# Designing a nanobody against a DUF4143 protein

The target is a DUF4143 domain-containing protein from Pseudomonadota.

Target sequence: MEVDFVLESTDRQLIGIEVKAAATVTHDDFRGLKKLQTLTGKRFVSGIVLHDGDQALPFGEGLWAVPFAML

Starting nanobody, numbered sequentially like the target: QVQLVESGGGVVQTGDSLMLSCTVSGHTSSVKIKGWFRQTPRKQREFVAAIDTADGTTIYGNSVKGRFTVSRDNAKNMVYLRMNSLKPEDTAVYFCAVAFRATILAFLERKYNYWGQGTQVTVSS

Computed backbone of the complex, before any changes:
Amino acid sequence: MEVDFVLESTDRQLIGIEVKAAATVTHDDFRGLKKLQTLTGKRFVSGIVLHDGDQALPFGEGLWAVPFAML
Amino acid sequence: QVQLVESGGGVVQTGDSLMLSCTVSGHTSSVKIKGWFRQTPRKQREFVAAIDTADGTTIYGNSVKGRFTVSRDNAKNMVYLRMNSLKPEDTAVYFCAVAFRATILAFLERKYNYWGQGTQVTVSS
């Protein structure tokens, strides 16, 4: 399991976070988040790749590329 | 101003458990996030875990997920780090830190306003 950070709420729901120091995000960047999603099932709420680009982009159900600048 | 004092560090063996404590004093009503970082001499400071003081949401770094637990006691202005299944690679100086703004980016050092002096944890083979 190679997700950089895992955020967990008190009701045990999970958000996985990967950090990429680049503007371009591809499906390969979500490999670890997809594995986390499979392993954790219903507890998994969302997977996020934080990137240096300027657009939030969907990459599948519950998976998003989100710019650092939006946070 | 806010002051932080870590305690509970020491020398333990592989597989042991240890609990670190951090007392937060001063202007504590402004504190939104309490976190733990660690540093070895040859590496940059590494994020370990953090907790939101209001809703208790936690975030963990990959290397400690499933082994370490962060918790807080708001009445006593404390944050704790329970470390289970310790390994030699967990050997480091552990720092507590606080942030005045809630954020999902609690893994970034630059989000933290005040830092403790650190406590040494050494895990022997």

All structures here are computed, and the effect of each replacement is inferred from a model rather than measured.

## The CDR2 and CDR3 loops

Q: What does T57L do in the nanobody's CDR2?

A: Predicted affinity falls. The model cannot place the nanobody reliably with either threonine or leucine here, so there are no contacts to explain the drop.

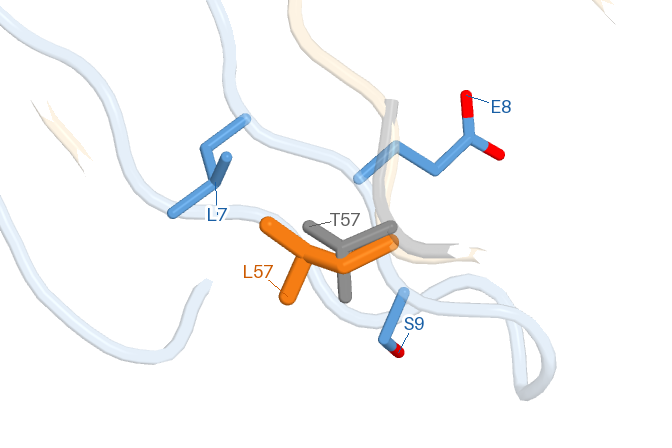
T57L near target Leu7, Glu8 and Ser9, with the old side chain gray, the new one orange and target residues blue. Throughout, dashed lines are the polar contacts of just the one model drawn; the text goes by what most predictions agree on, which may be fewer bonds.

Q: How does I104Y, in CDR3, fare?

A: This variant is expected to be a weaker binder than the start. It swaps a branched hydrocarbon for a larger, more polar ring, but docking remains uncertain and the cause is unclear.

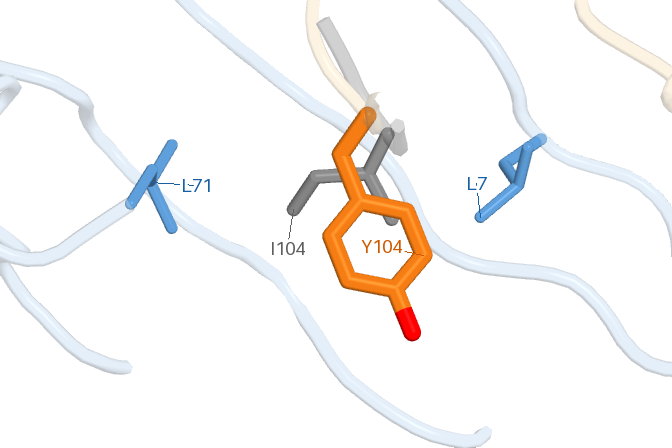
I104Y with target Leu7 and Leu71.

Q: What follows from T57W?

A: The modelled interface improves. The nanobody now takes a defined position, with Trp57 against target Leu7. Since leucine did not help, the broad aromatic ring probably matters more than hydrophobicity alone. T57W is carried forward into the best design so far.

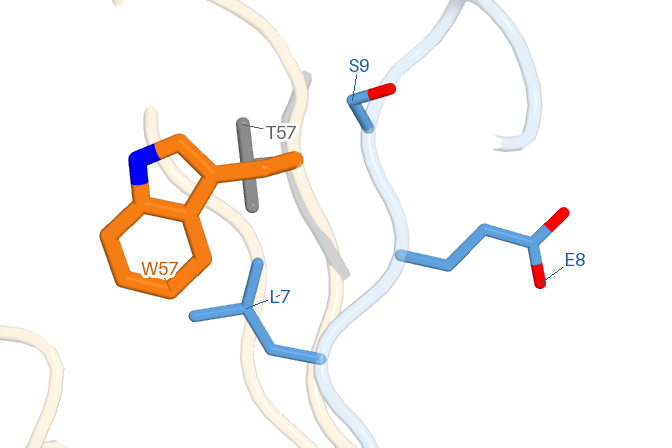
T57W with target Leu7, Glu8 and Ser9.

Q: What happens with D55N, also in CDR2?

A: It is predicted to impair binding. Asp55 only grazes target Thr10, yet replacing its charged group with a neutral amide leaves the docking uncertain. So light a contact does not explain the loss.

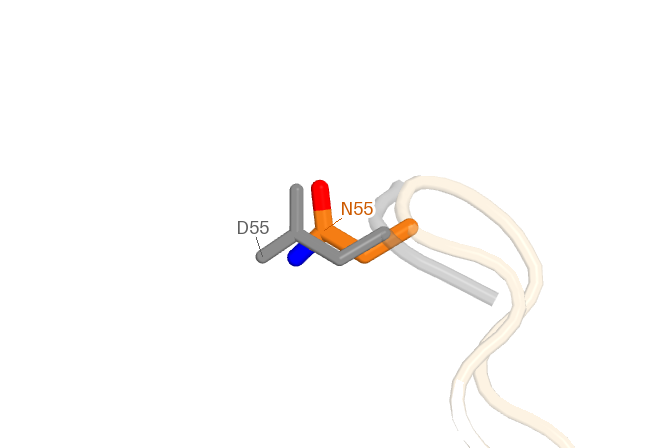
D55N, with no target residue close enough to be drawn.

## CDR3 side chains

Q: What is the effect of F107Y?

A: Predicted affinity falls sharply. Phe107 rests on target Phe5, Val19 and Leu50, whereas the tyrosine variant finds no reliable placement. The added hydroxyl probably suits this nonpolar patch poorly, as burying a polar group without a partner is costly.

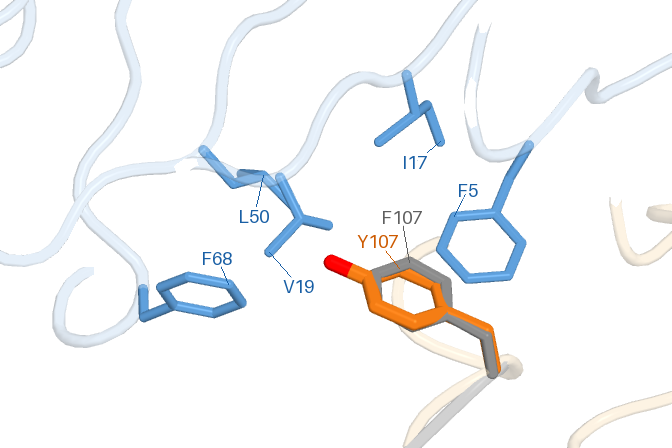
F107Y laid onto the earlier design's pose, with target Phe5, Ile17, Val19, Leu50 and Phe68.

Q: What does I104T do?

A: The modelled interface deteriorates. Ile104 lies against target Leu7 and Leu71, and with the smaller, polar threonine the docking becomes uncertain. Given that tyrosine also lost ground, this position seems to prefer a medium-sized, nonpolar side chain.

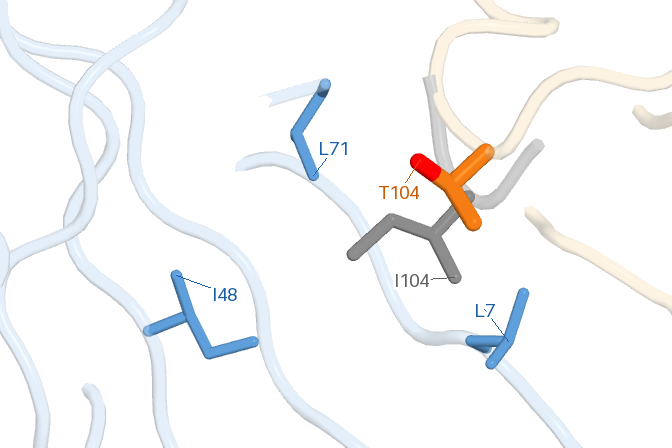
I104T with target Leu7, Ile48 and Leu71.

Q: How does L105M fare?

A: Predicted affinity is about the same. Leu105 touches target Leu71, and the flexible methionine also reaches Phe68. Either hydrophobic side chain appears to serve, and Leu105 stays.

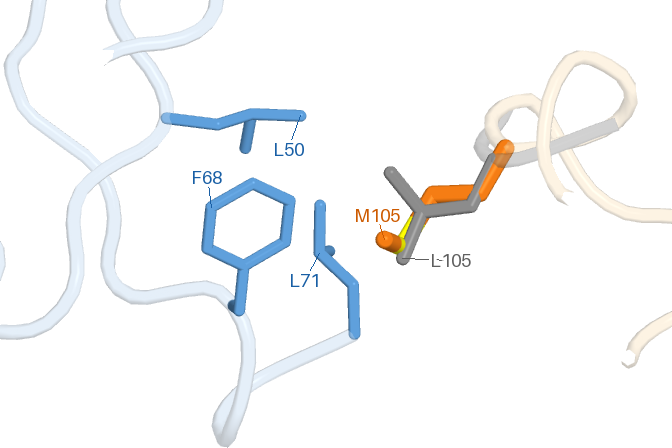
L105M with target Leu50, Phe68 and Leu71.

Q: What happens with I104M + F107T?

A: The variant is expected to be a much weaker binder. Ile104 met target Leu7 and Leu71, and Phe107 met Phe5, Val19 and Leu50, but now no dependable pose emerges. Trading a ring for a small polar group plausibly hurts, although methionine may share the blame.

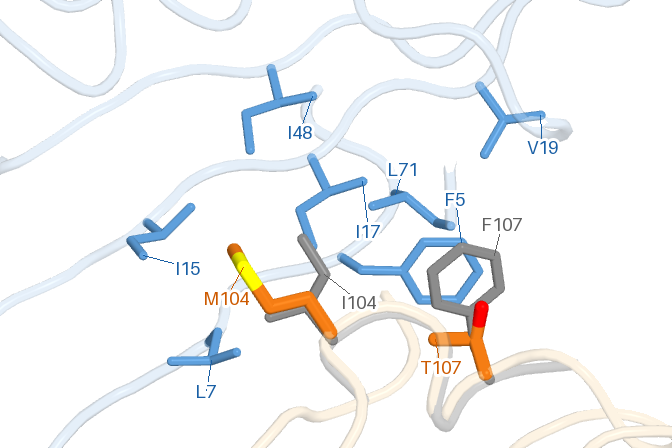
I104M + F107T laid onto the earlier design's pose, with target residues including Phe5, Leu7, Val19 and Leu71.

## CDR2 and the neighbouring CDR3 surface

Q: What follows from T58A in CDR2?

A: Predicted affinity rises markedly. Both threonine and alanine form a backbone-to-backbone hydrogen bond with target Glu8, so the contacts alone do not explain the gain. Perhaps a smaller side chain lets the backbones settle together more easily. T58A joins T57W in the best design so far.

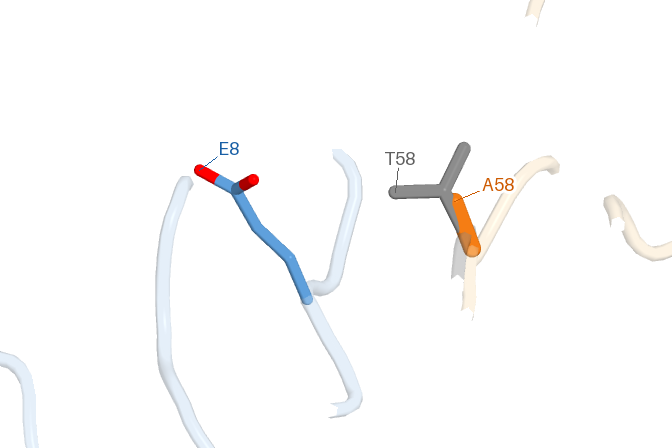
T58A with target Glu8.

Q: What is the effect of I59M + F107Y?

A: The modelled interface deteriorates badly. In CDR2, Ile59 lies against target Phe5 and Leu7, while Met59 keeps only Leu7. Tyr107 retains the ring's contacts with Phe5, Val19 and Leu50. F107Y was already costly alone, so its hydroxyl is a likely contributor, and methionine's share is unknown.

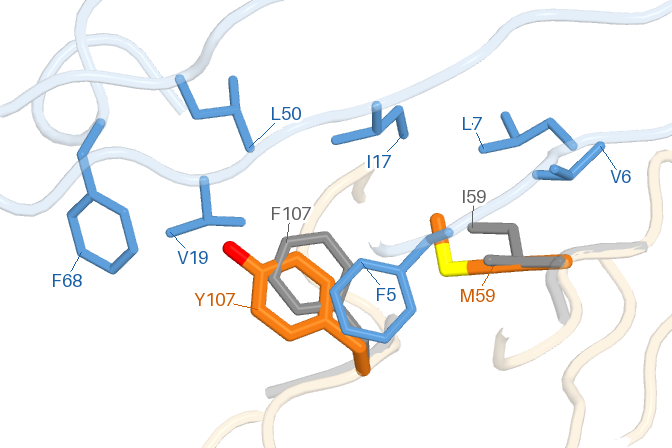
I59M + F107Y with target residues including Phe5, Leu7, Val19 and Leu50.

Q: What does L105G do?

A: It is predicted to impair binding. In the best design so far, Leu105 contacts target Phe68 and Leu71, whereas glycine just brushes Leu71. Removing the side chain probably sacrifices hydrophobic packing and may also loosen the loop.

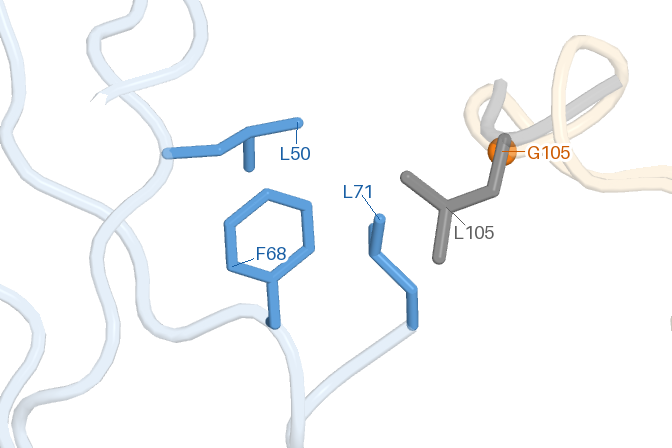
L105G with target Leu50, Phe68 and Leu71.

Q: How does D52N, in CDR2, fare?

A: The modelled interface is essentially unchanged. Neither aspartate nor asparagine makes a lasting contact with the target, which may be why the charge matters little. Asp52 stays.

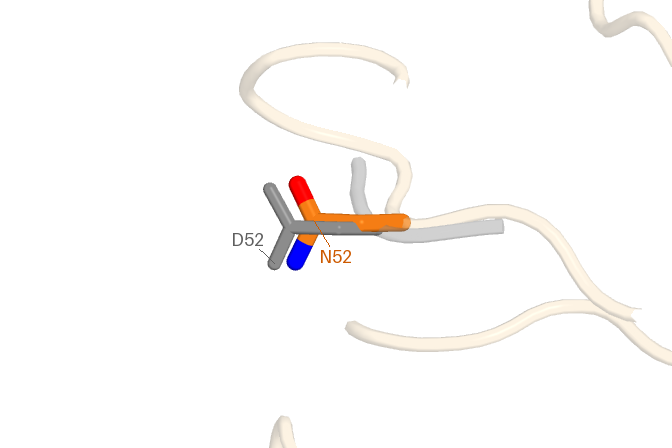
D52N, with no target residue near enough to be shown.

Q: What happens with W57I + K111L?

A: Predicted affinity falls steeply. Ile57 keeps the contact with target Leu7 and adds Ser9. In CDR3, Lys111 skims target Leu71, while Leu111 has no stable contact. Losing the tryptophan ring would fit the earlier results at position 57, but the two replacements cannot be judged separately.

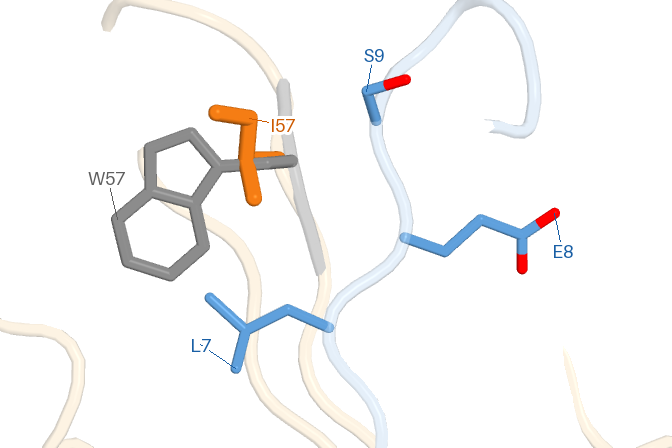
W57I with target Leu7, Glu8 and Ser9.

## CDR3 packing and the CDR2 backbone

Q: What follows from L105G + F107W?

A: This variant is expected to be a far weaker binder. Leu105 lay on target Phe68 and Leu71, and Phe107 on Phe5, Val19 and Leu50, but the model now cannot settle on a placement. L105G alone cost less, suggesting that tryptophan adds to the damage, perhaps through its bulk.

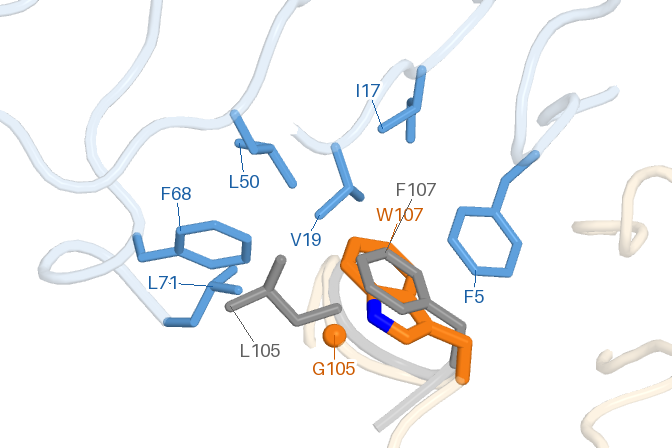
L105G + F107W with target Phe5, Ile17, Val19, Leu50, Phe68 and Leu71.

Q: What is the effect of L105F + K111F?

A: The pair is predicted to improve binding. Phe105 keeps target Leu71, leaves Phe68 and reaches Ile17, Ile48 and Leu50. Phe111 rests against Leu71, which lysine scarcely touched.

Other nanobody contacts shift too: Leu108 takes up target Phe68, Phe107 gains Ile17, Trp57 gains Ser9, and Ile104 loses Leu71. The rings probably cover the hydrophobic surface more fully, though neither can be credited alone. Both enter the best design so far.

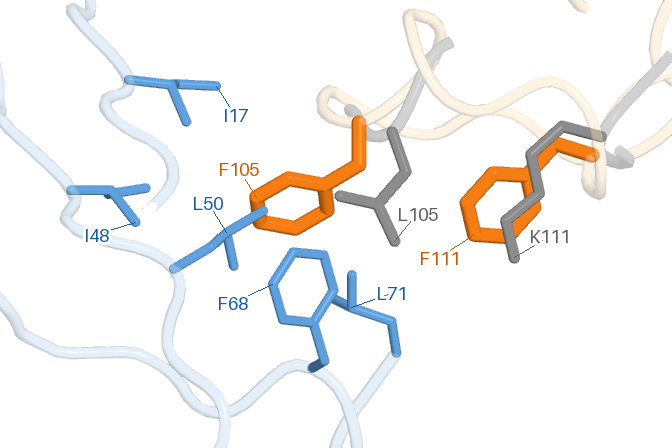
L105F + K111F with target Ile17, Ile48, Leu50, Phe68 and Leu71.

Q: What does A58H do?

A: Predicted affinity falls. His58 keeps the backbone bond with target Glu8, adds a hydrogen bond to that residue's backbone and packs against it. Nanobody Asp55 gains a backbone hydrogen bond to target Thr10, and Trp57 picks up Glu8 and Gln13.

However, framework residues Tyr60 and Asn62 lose their backbone bonds to target Val6 and Asp4, respectively, and Lys65 comes off Val6. The larger side chain seems to gain local contacts while disrupting the pairing further along, so Ala58 stays.

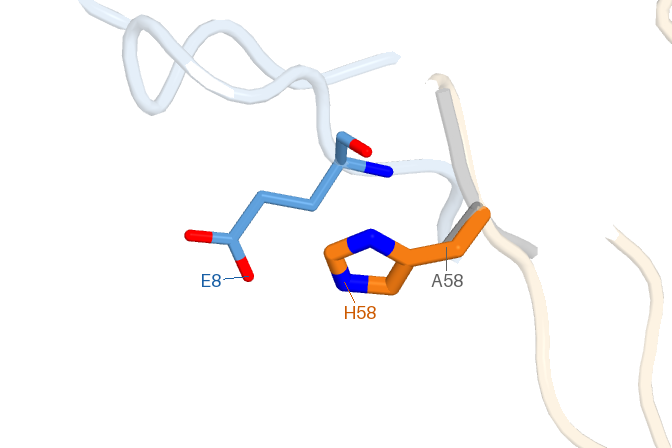
A58H with target Glu8.

## The whole interface

The best design overall carries T57W + T58A + L105F + K111F. Its interface is modelled with confidence, and it is expected to be a much stronger binder than the start.

Final sequence: QVQLVESGGGVVQTGDSLMLSCTVSGHTSSVKIKGWFRQTPRKQREFVAAIDTADGWAIYGNSVKGRFTVSRDNAKNMVYLRMNSLKPEDTAVYFCAVAFRATIFAFLERFYNYWGQGTQVTVSS

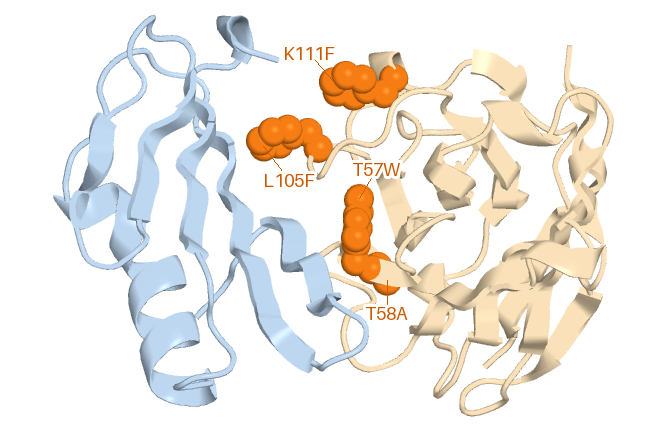
The final complex, with the target pale blue, the nanobody pale orange and side chains that differ from the start as orange spheres.

Q: What does this target want from a binder?

A: The predictions favor backbone pairing along a target strand. Nanobody Ala58, Tyr60 and Asn62 bond to target Glu8, Val6 and Asp4, respectively, and Lys65 adds a salt bridge to Glu8. Position 58 does best with a small side chain. Beside it, the model favors the large ring of Trp57 over target Leu7 and Ser9. Nanobody Ile59 covers target Phe5 and Leu7, and framework Phe47 also meets Phe5.

The predictions also favor nonpolar CDR3 side chains on the target's hydrophobic face. Ile104 sits on target Leu7, and Phe107 on Phe5, Ile17, Val19 and Leu50. Phe105 and Phe111, tested only together, flank target Leu71, with Phe105 extending to Ile17, Ile48 and Leu50. Nanobody Arg110 also touches Leu71, and Leu108 covers Phe68.

The modelled results argue against giving up phenylalanine at 107, even for tyrosine, and against polar groups at 104, glycine at 105, aliphatic side chains at 57, bulk at 58 and asparagine at 55. They also caution against adding local contacts at the expense of the backbone pairing.